Side-chain changes in an antibody Fv modelled against a putative Se/S carrier protein

The target is a putative Se/S carrier protein-like domain-containing protein from a Clostridiales bacterium, and the sequence used may be just one domain of it.

Target sequence: MENIIAVFNNRSHTMQFASYLKRMGVRCKTINTPRELSVSCGISAIFPYANLKQAKFILDRYRFSSFVKFYLIYTNGVFKKYQPL

The binder is an antibody Fv, with this starting sequence: VH: DVQLQESGPSLVKPSQTLSLTCSVTGDSITNQLWSWIRKFPGNRLEYMGFVDDDGDTDYNPSLKSRISITRDTSKNQYYLDLNSVTTEDTATYYCANLSGGYWGQGTLVTVSA VL: DIVLTQSPATLSVTPGNSVSLSCRASQSVGFLFHWYQQKSHESPRLLIKYIDQSASGIPSRFSGSGSGTDFTLSINSVETEDFGMYFCQQMEDDPFTFGGGTKLEIK

Predicted structure:
Amino acid sequence: MENIIAVFNNRSHTMQFASYLKRMGVRCKTINTPRELSVSCGISAIFPYANLKQAKFILDRYRFSSFVKFYLIYTNGVFKKYQPL
Amino acid sequence: DVQLQESGPSLVKPSQTLSLTCSVTGDSITNQLWSWIRKFPGNRLEYMGFVDDDGDTDYNPSLKSRISITRDTSKNQYYLDLNSVTTEDTATYYCANLSGGYWGQGTLVTVSA
Amino acid sequence: DIVLTQSPATLSVTPGNSVSLSCRASQSVGFLFHWYQQKSHESPRLLIKYIDQSASGIPSRFSGSGSGTDFTLSINSVETEDFGMYFCQQMEDDPFTFGGGTKLEIK
């Protein structure tokens, strides 16, 4: 099962985005932003790839000025990889 | 298909605790959000609170001092406890998954001396 | 709390005619806004989710529109099974709130 990470530069934007996904019935959690994706300590939203449409719907309807990018998270053997979308 | 069913007493005395059970079939309560809503005489609906996929709760601030929502994942059930009820708590109580639009049948609870 | 005010409180209509039900919010609401139908002795039934998207199994005669503070549920060519209560709901801000309802009844 592949997951998507949504990266924001603003912690409150991450929290609000994750909250909206949960209200849409999406299993969404927050995680520490992987170091590979940001040099600063931050949080990102993680949710299933199957729910990318809902996530894009939220971004289209709400202004999240700190949104950076979606990444697809997958494993290559023992290591996690991140592919920008 | 997801189905929800409320159960519990239909009559509760003032100052007691109202306790209801929601039994869920067709999905796990460890997915999504599971809510309690009540409808007062006169058709006013009030959101009471939910328990989420991690077991965390959110409560309507108007009820926060009196409400508790819990769950038992092994029985796929979640529960409402409303403390110190008065006649103003007389209502039809629904359990619901609001994001999916699934509601139980509702159970009328009357608070009367 | 976001107060949702529905109008009219009662709407009488002859089957076959079209109607619009209004819901006005006390402050701006985003897209987490829904419409429910509730018939006597039944649970609420989700009709329209996210302002304008039909829920599963809902006839195409039901449609939603609006933005900000003003929202409308439209029923084209009302059928006899459509009579009952209609509620709007917001999940934008805590606590979630419902409108006071519009009763759709036969004229």
């Amino acid at each position: 099962m592949e997951n998507i990470i949504a990266v924001f530069n603003n912690r409150s934007h991450t929290m609000q985005f994750a909250s909206y996904l949960k209200r849409m019935g999406v299993r969404c959690k927050t995680i520490n932003t992987p170091r590979e994706l940001s040099v600063s300590c931050g949080i990102s939203a993680i949710f299933p790839y199957a729910n990318l449409k809902q996530a894009k719907f939220i971004l289209d309807r709400y202004r999240f000025s700190s949104f950076v990018k979606f990444y697809l998270i997958y494993t290559n053997g023992v290591f996690k990889k991140y592919q920008p979308l | 298909d997801v189905q929800l069913q409320e159960s519990g007493p239909s009559l509760v005395k003032p100052s007691q605790t109202l306790s209801l059970t929601c039994s869920v079939t067709g999905d796990s309560i460890t997915n999504q959000l599971w809510s309690w809503i009540r409808k007062f005489p006169g058709n006013r609906l009030e959101y009471m609170g939910f328990v989420d996929d991690d077991g965390d709760t959110d409560y309507n601030p108007s009820l926060k001092s009196r409400i508790s929502i819990t769950r038992d994942t092994s029985k796929n059930q979640y529960y409402l406890d409303l403390n110190s009820v008065t006649t103003e708590d007389t209502a039809t109580y629904y359990c619901a998954n609001l994001s999916g639009g699934y509601w139980g049948q509702g159970t009328l609870v009357t608070v009367s001396a | 709390d976001i107060v949702l005010t529905q109008s009219p409180a009662t709407l009488s209509v002859t089957p076959g005619n079209s109607v619009s039900l209004s819901c006005r919010a006390s402050q701006s609401v985003g897209f987490l806004f829904h419409w429910y139908q509730q018939k006597s002795h039944e649970s609420p039934r989700l009709l329209i989710k996210y302002i304008d998207q039909s829920a599963s199994g809902i006839p195409s005669r039901f449609s939603g529109s609006g933005s900000g503070t003003d929202f409308t549920l439209s029923i084209n060519s009302v059928e006899t099974e459509d009579f009952g209560m209609y509620f709007c709901q917001q999940m934008e801000d805590d606590p979630f709130t419902f409108g006071g309802g519009t009763k759709l009844e036969i004229k």

The site comprises the helical residues Y20, K22, R23 and M24, the loop and strand running from G25 to K29, and a second helical stretch bearing F57, R61 and Y62. Binder residues are prefixed VH or VL and numbered sequentially along each chain, while residues without a prefix belong to the target. All structures and binding effects described here are computed predictions, not experimental measurements. Each variant is made from, and compared with, the best design so far, called the incumbent.

The series opens with VL G30V, in CDR-L1, where the glycine only grazes Y62. The modelled interface improves greatly, and the variant becomes the incumbent. Valine packs against both R61 and Y62, probably supplying nonpolar contact with the arginine's stem and the tyrosine's ring that glycine cannot offer.

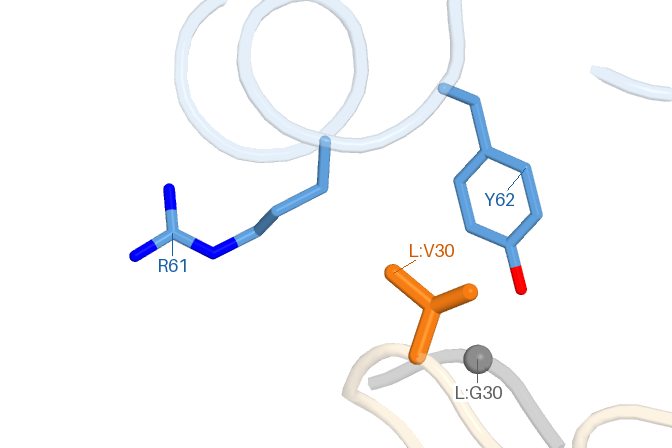
VL G30V beside R61 and Y62, with the old residue in gray, the new side chain in orange and the target's residues in blue. Dashes in these pictures mark polar contacts in a single prediction; the text follows the consensus of the predictions, so the two can differ.

VH D52L replaces a CDR-H2 aspartate that makes marginal contact with K22. The modelled interface is essentially unchanged, so the aspartate stays. Leucine scarcely reaches K22 either, which may be why the charge matters little. Nearby, VH D53 gains a salt bridge to R27, while VH N31 and VH Q32 lose hydrogen bonds to the target loop.

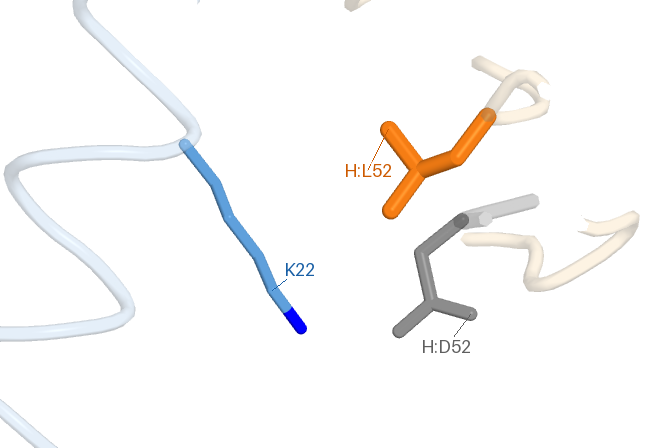
VH D52L near K22.

In CDR-H3, VH S99A removes the hydroxyl from a serine resting against M24. This makes no appreciable difference to the modelled interface, and the incumbent stands. Alanine keeps the M24 contact, suggesting that a methyl group suffices.

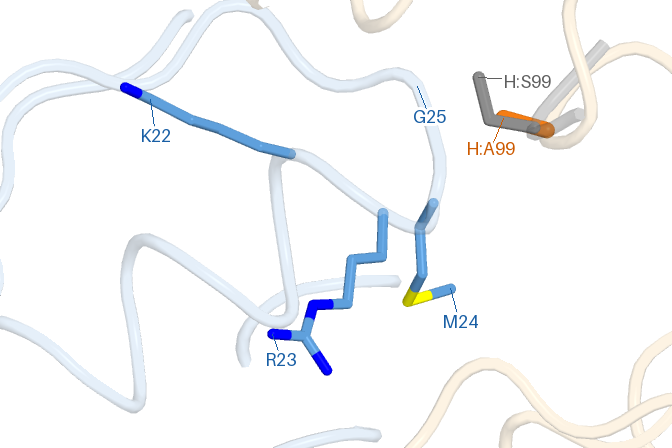
VH S99A with K22, R23, M24 and G25.

VH G100F places a ring at the neighbouring position, where glycine has no consistent contact with the target. The modelled interface improves, and the change is carried forward. Phenylalanine lies against G25, and VH S99 gains a hydrogen bond to the backbone of R23. Because G25 has no side chain, it plausibly leaves an exposed stretch of backbone that a flat ring can cover.

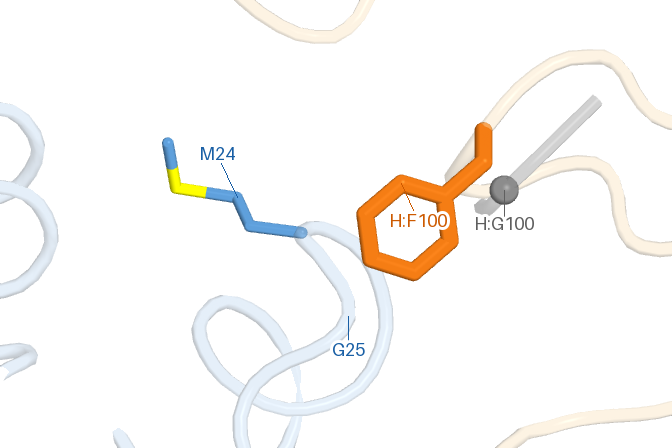
VH G100F with M24 and G25.

The CDR-L2 tyrosine changed in VL Y50P packs against M24 and F57. With proline, the modelled interface deteriorates, and the change is dropped. Proline holds neither contact, although VL I51 now touches F57. The likely cost is uncovering two hydrophobic residues, and proline may also constrain the loop.

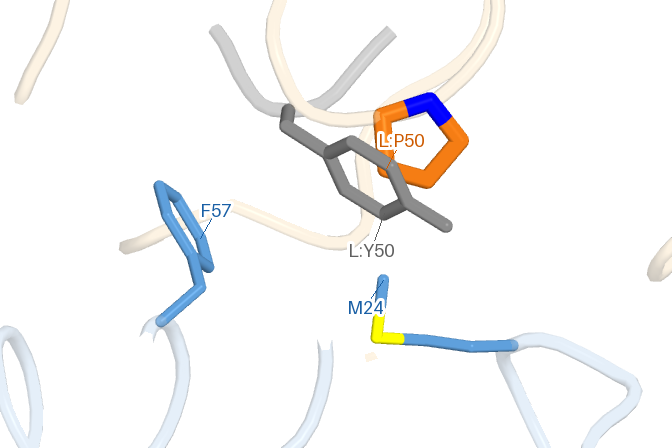
VL Y50P with M24 and F57.

VH F100W enlarges the ring that lies on G25. The modelled interface deteriorates, so phenylalanine is retained. Tryptophan still covers G25, but VL F31 loses Y20 and I58, and VL Y50 loses F57. The larger ring may shift the Fv on its site, although these lost contacts need not be the cause.

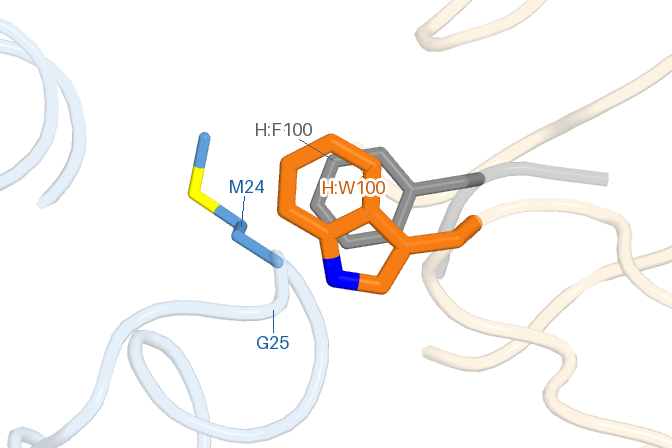
VH F100W with M24 and G25.

VL Y50K substitutes a positive charge for the tyrosine on M24 and F57. Here the modelled interface deteriorates sharply, and the variant is discarded. Lysine merely brushes M24 and no longer packs on F57. Its charge presumably suits neither this hydrophobic patch nor a site already rich in lysine and arginine.

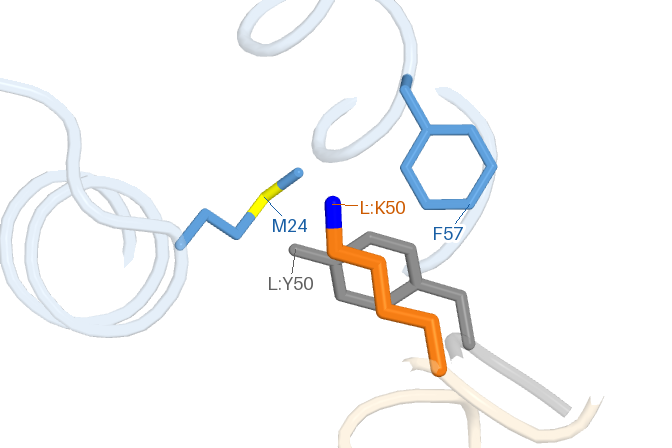
VL Y50K with M24 and F57.

In CDR-L3, VL F96I exchanges a ring that packs against R23 for a branched aliphatic group. The modelled interface holds level, and the incumbent is kept. Isoleucine makes no lasting target contact, and VL E92 loses its backbone hydrogen bond to R23. Several other binder residues surround that arginine, which may make these losses tolerable.

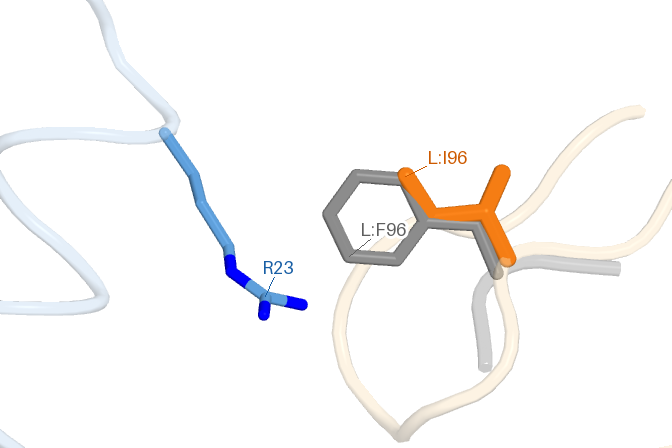
VL F96I near R23.

VH S99T adds a methyl group to the serine that now hydrogen bonds to the R23 backbone. The result is a deterioration of the modelled interface, and serine remains. Threonine keeps the bond and packs on R23 and M24, but VH Q32 loses its hold on G25 and VH N31 its packing on R27. The branch may take up too much room, easing CDR-H1 away from the target loop.

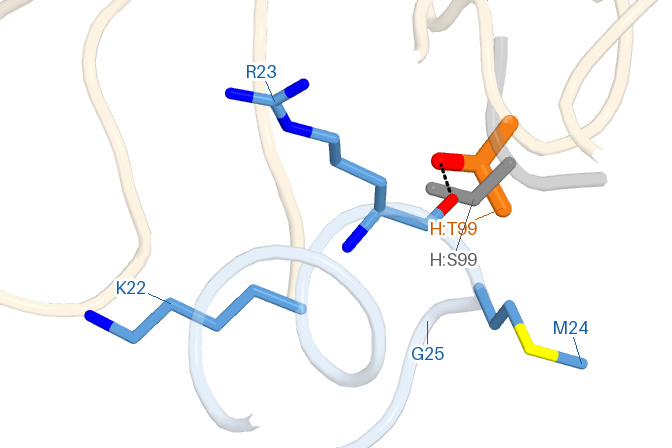
VH S99T with K22, R23, M24 and G25.

VH Q32Y alters a CDR-H1 glutamine that packs on G25 and hydrogen bonds to its backbone. The modelled interface neither improves nor deteriorates, and the change is not adopted. Tyrosine gives up the bond but lies against both G25 and R27, perhaps an even trade. The same VL contacts disappear as with VH F100W, so their loss alone does not explain that earlier result.

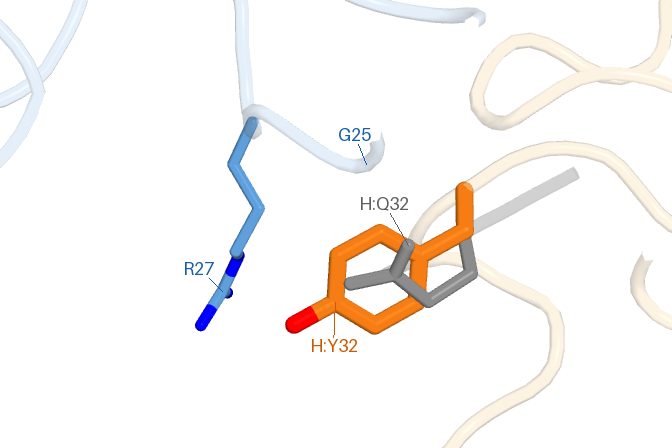
VH Q32Y with G25 and R27.

With VL Y50L, the tyrosine against M24 and F57 gives way to an aliphatic side chain. Little changes in the quality of the modelled interface, and tyrosine stays. Leucine packs on F57 alone, which suggests that neither an aromatic ring nor the M24 contact is indispensable here.

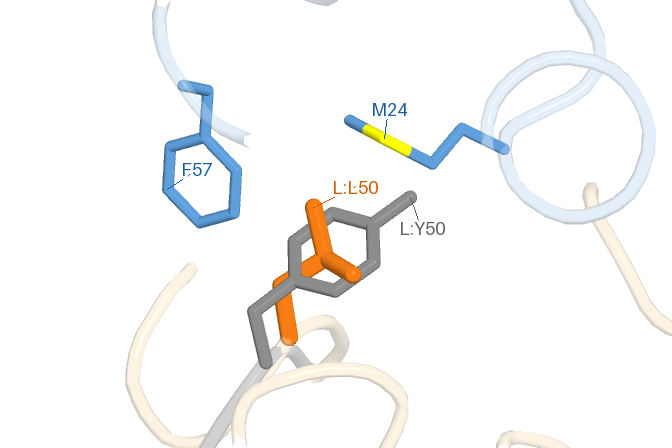
VL Y50L with M24 and F57.

VL F31I changes a CDR-L1 phenylalanine that touches Y20, M24, F57, I58 and R61. The modelled interface is about as good as before, leaving the incumbent in place. Isoleucine sits against F57, R61 and Y62, giving up Y20, M24 and I58. The ring's broad reach therefore seems to bring little net benefit.

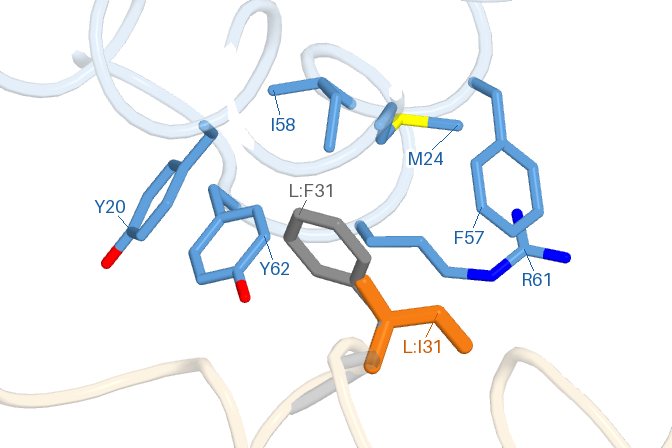
VL F31I with Y20, M24, F57, I58, R61 and Y62.

VL Y50V puts a short, branched side chain in place of the tyrosine covering M24 and F57. The modelled interface deteriorates, and the variant is set aside. Valine, like leucine, packs on F57 only, so the contacts do not explain why they differ. Its shorter reach may simply cover the patch less well.

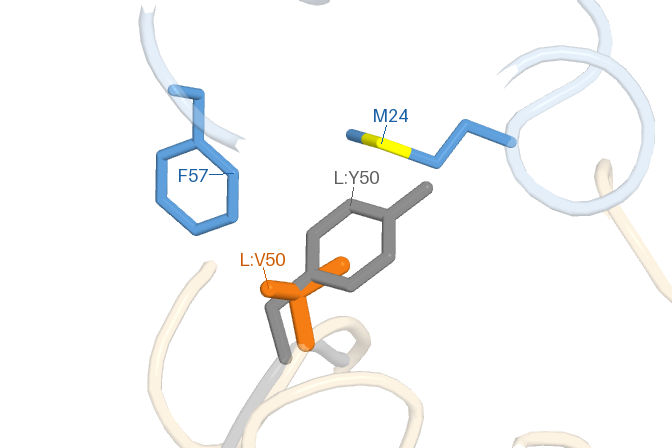
VL Y50V with M24 and F57.

VL F31A reduces the phenylalanine spanning Y20, M24, F57, I58 and R61 to a methyl group. The modelled interface improves, and this variant takes over as the incumbent. Alanine touches F57, R61 and Y62, as isoleucine does, but its backbone also hydrogen bonds to Y62. A small side chain probably lets CDR-L1 settle closer to the helix.

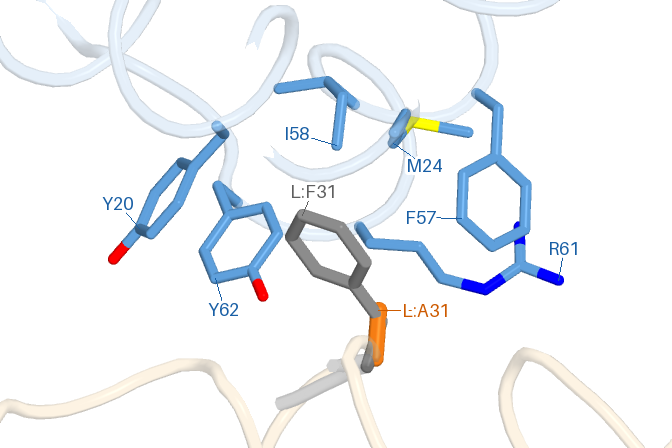
VL F31A with Y20, M24, F57, I58, R61 and Y62.

VL F96Y adds a hydroxyl to the ring beside R23. No real change in the modelled interface follows, and phenylalanine is kept. Tyrosine packs on the same arginine, and its hydroxyl appears to find no partner on the target.

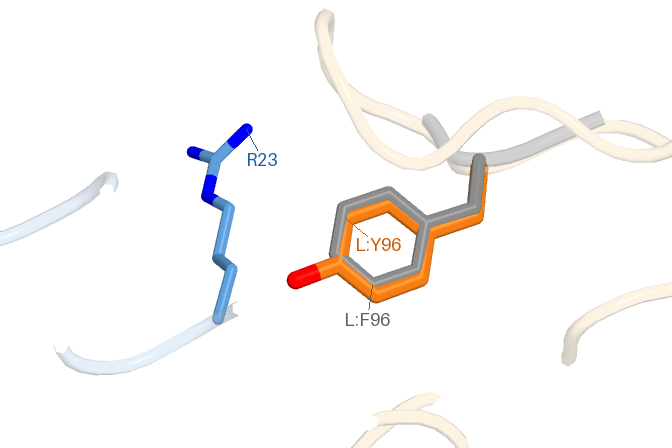
VL F96Y beside R23.

VH S99A is tried again on the current incumbent, where the serine both packs on M24 and hydrogen bonds to the R23 backbone. The modelled interface stays much the same, and serine is retained. Alanine keeps only the packing. Taken with the threonine result, this suggests that small size matters more here than the hydrogen bond.

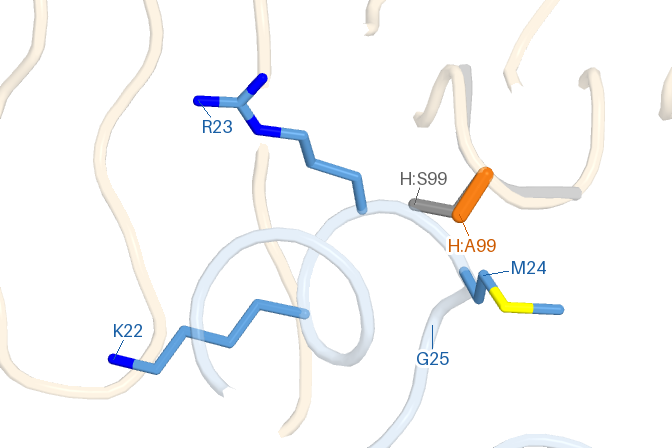
VH S99A in the later incumbent, with K22, R23, M24 and G25.

VH D53F replaces a CDR-H2 aspartate that forms salt bridges with K22 and K29. On balance the modelled interface is unaltered, and the change is not taken up. Phenylalanine packs on K22, V26 and R27, and the backbone of VH T30 gains a hydrogen bond to R27. Meanwhile VH N31 loses R27, and VH D54 loses its salt bridge to K22. The new packing may roughly offset the lost polar interactions.

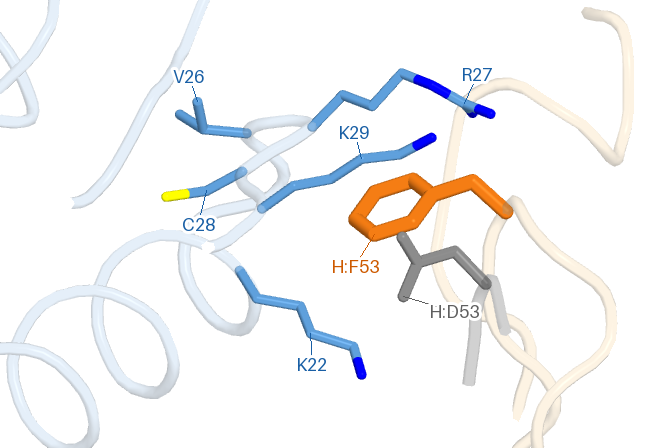
VH D53F with K22, V26, R27, C28 and K29.

The best design overall is thus VL G30V + VL F31A + VH G100F. Its interface is predicted with confidence and is greatly improved over that of the starting design.

Final sequence: VH: DVQLQESGPSLVKPSQTLSLTCSVTGDSITNQLWSWIRKFPGNRLEYMGFVDDDGDTDYNPSLKSRISITRDTSKNQYYLDLNSVTTEDTATYYCANLSFGYWGQGTLVTVSA VL: DIVLTQSPATLSVTPGNSVSLSCRASQSVVALFHWYQQKSHESPRLLIKYIDQSASGIPSRFSGSGSGTDFTLSINSVETEDFGMYFCQQMEDDPFTFGGGTKLEIK

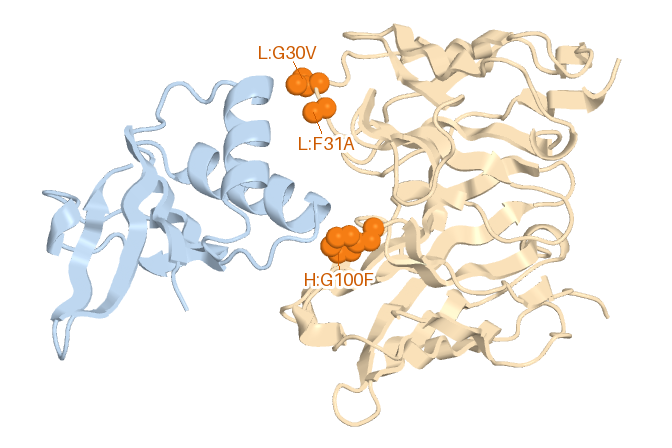
The final complex, with the target in pale blue, the binder in pale orange and the side chains that differ from the start as orange spheres.

Against this target, the predictions favor close, well-sized nonpolar contacts. The helix bearing F57, R61 and Y62 is best met by valine at VL 30 and a small alanine at VL 31. The M24 and F57 patch calls for a sizeable hydrophobic residue at VL 50, either tyrosine or leucine. Around M24 and G25, the predictions favor phenylalanine at VH 100 beside a small serine or alanine at VH 99.

R23 is enclosed by VH L33, VL L32, the backbones of VL M91 and VL E92, and a salt bridge from VL D94, while VH D53 and VH D54 pair with K22 and K29. Of these, only VH D53 is varied, so the importance of the rest is untested. VH 32, VH 52, VH 53 and VL 96 tolerate the alternatives tried without predicted gain. The choices to avoid, on these predictions, are lysine above all at VL 50, proline or valine at that same position, threonine at VH 99 and tryptophan at VH 100.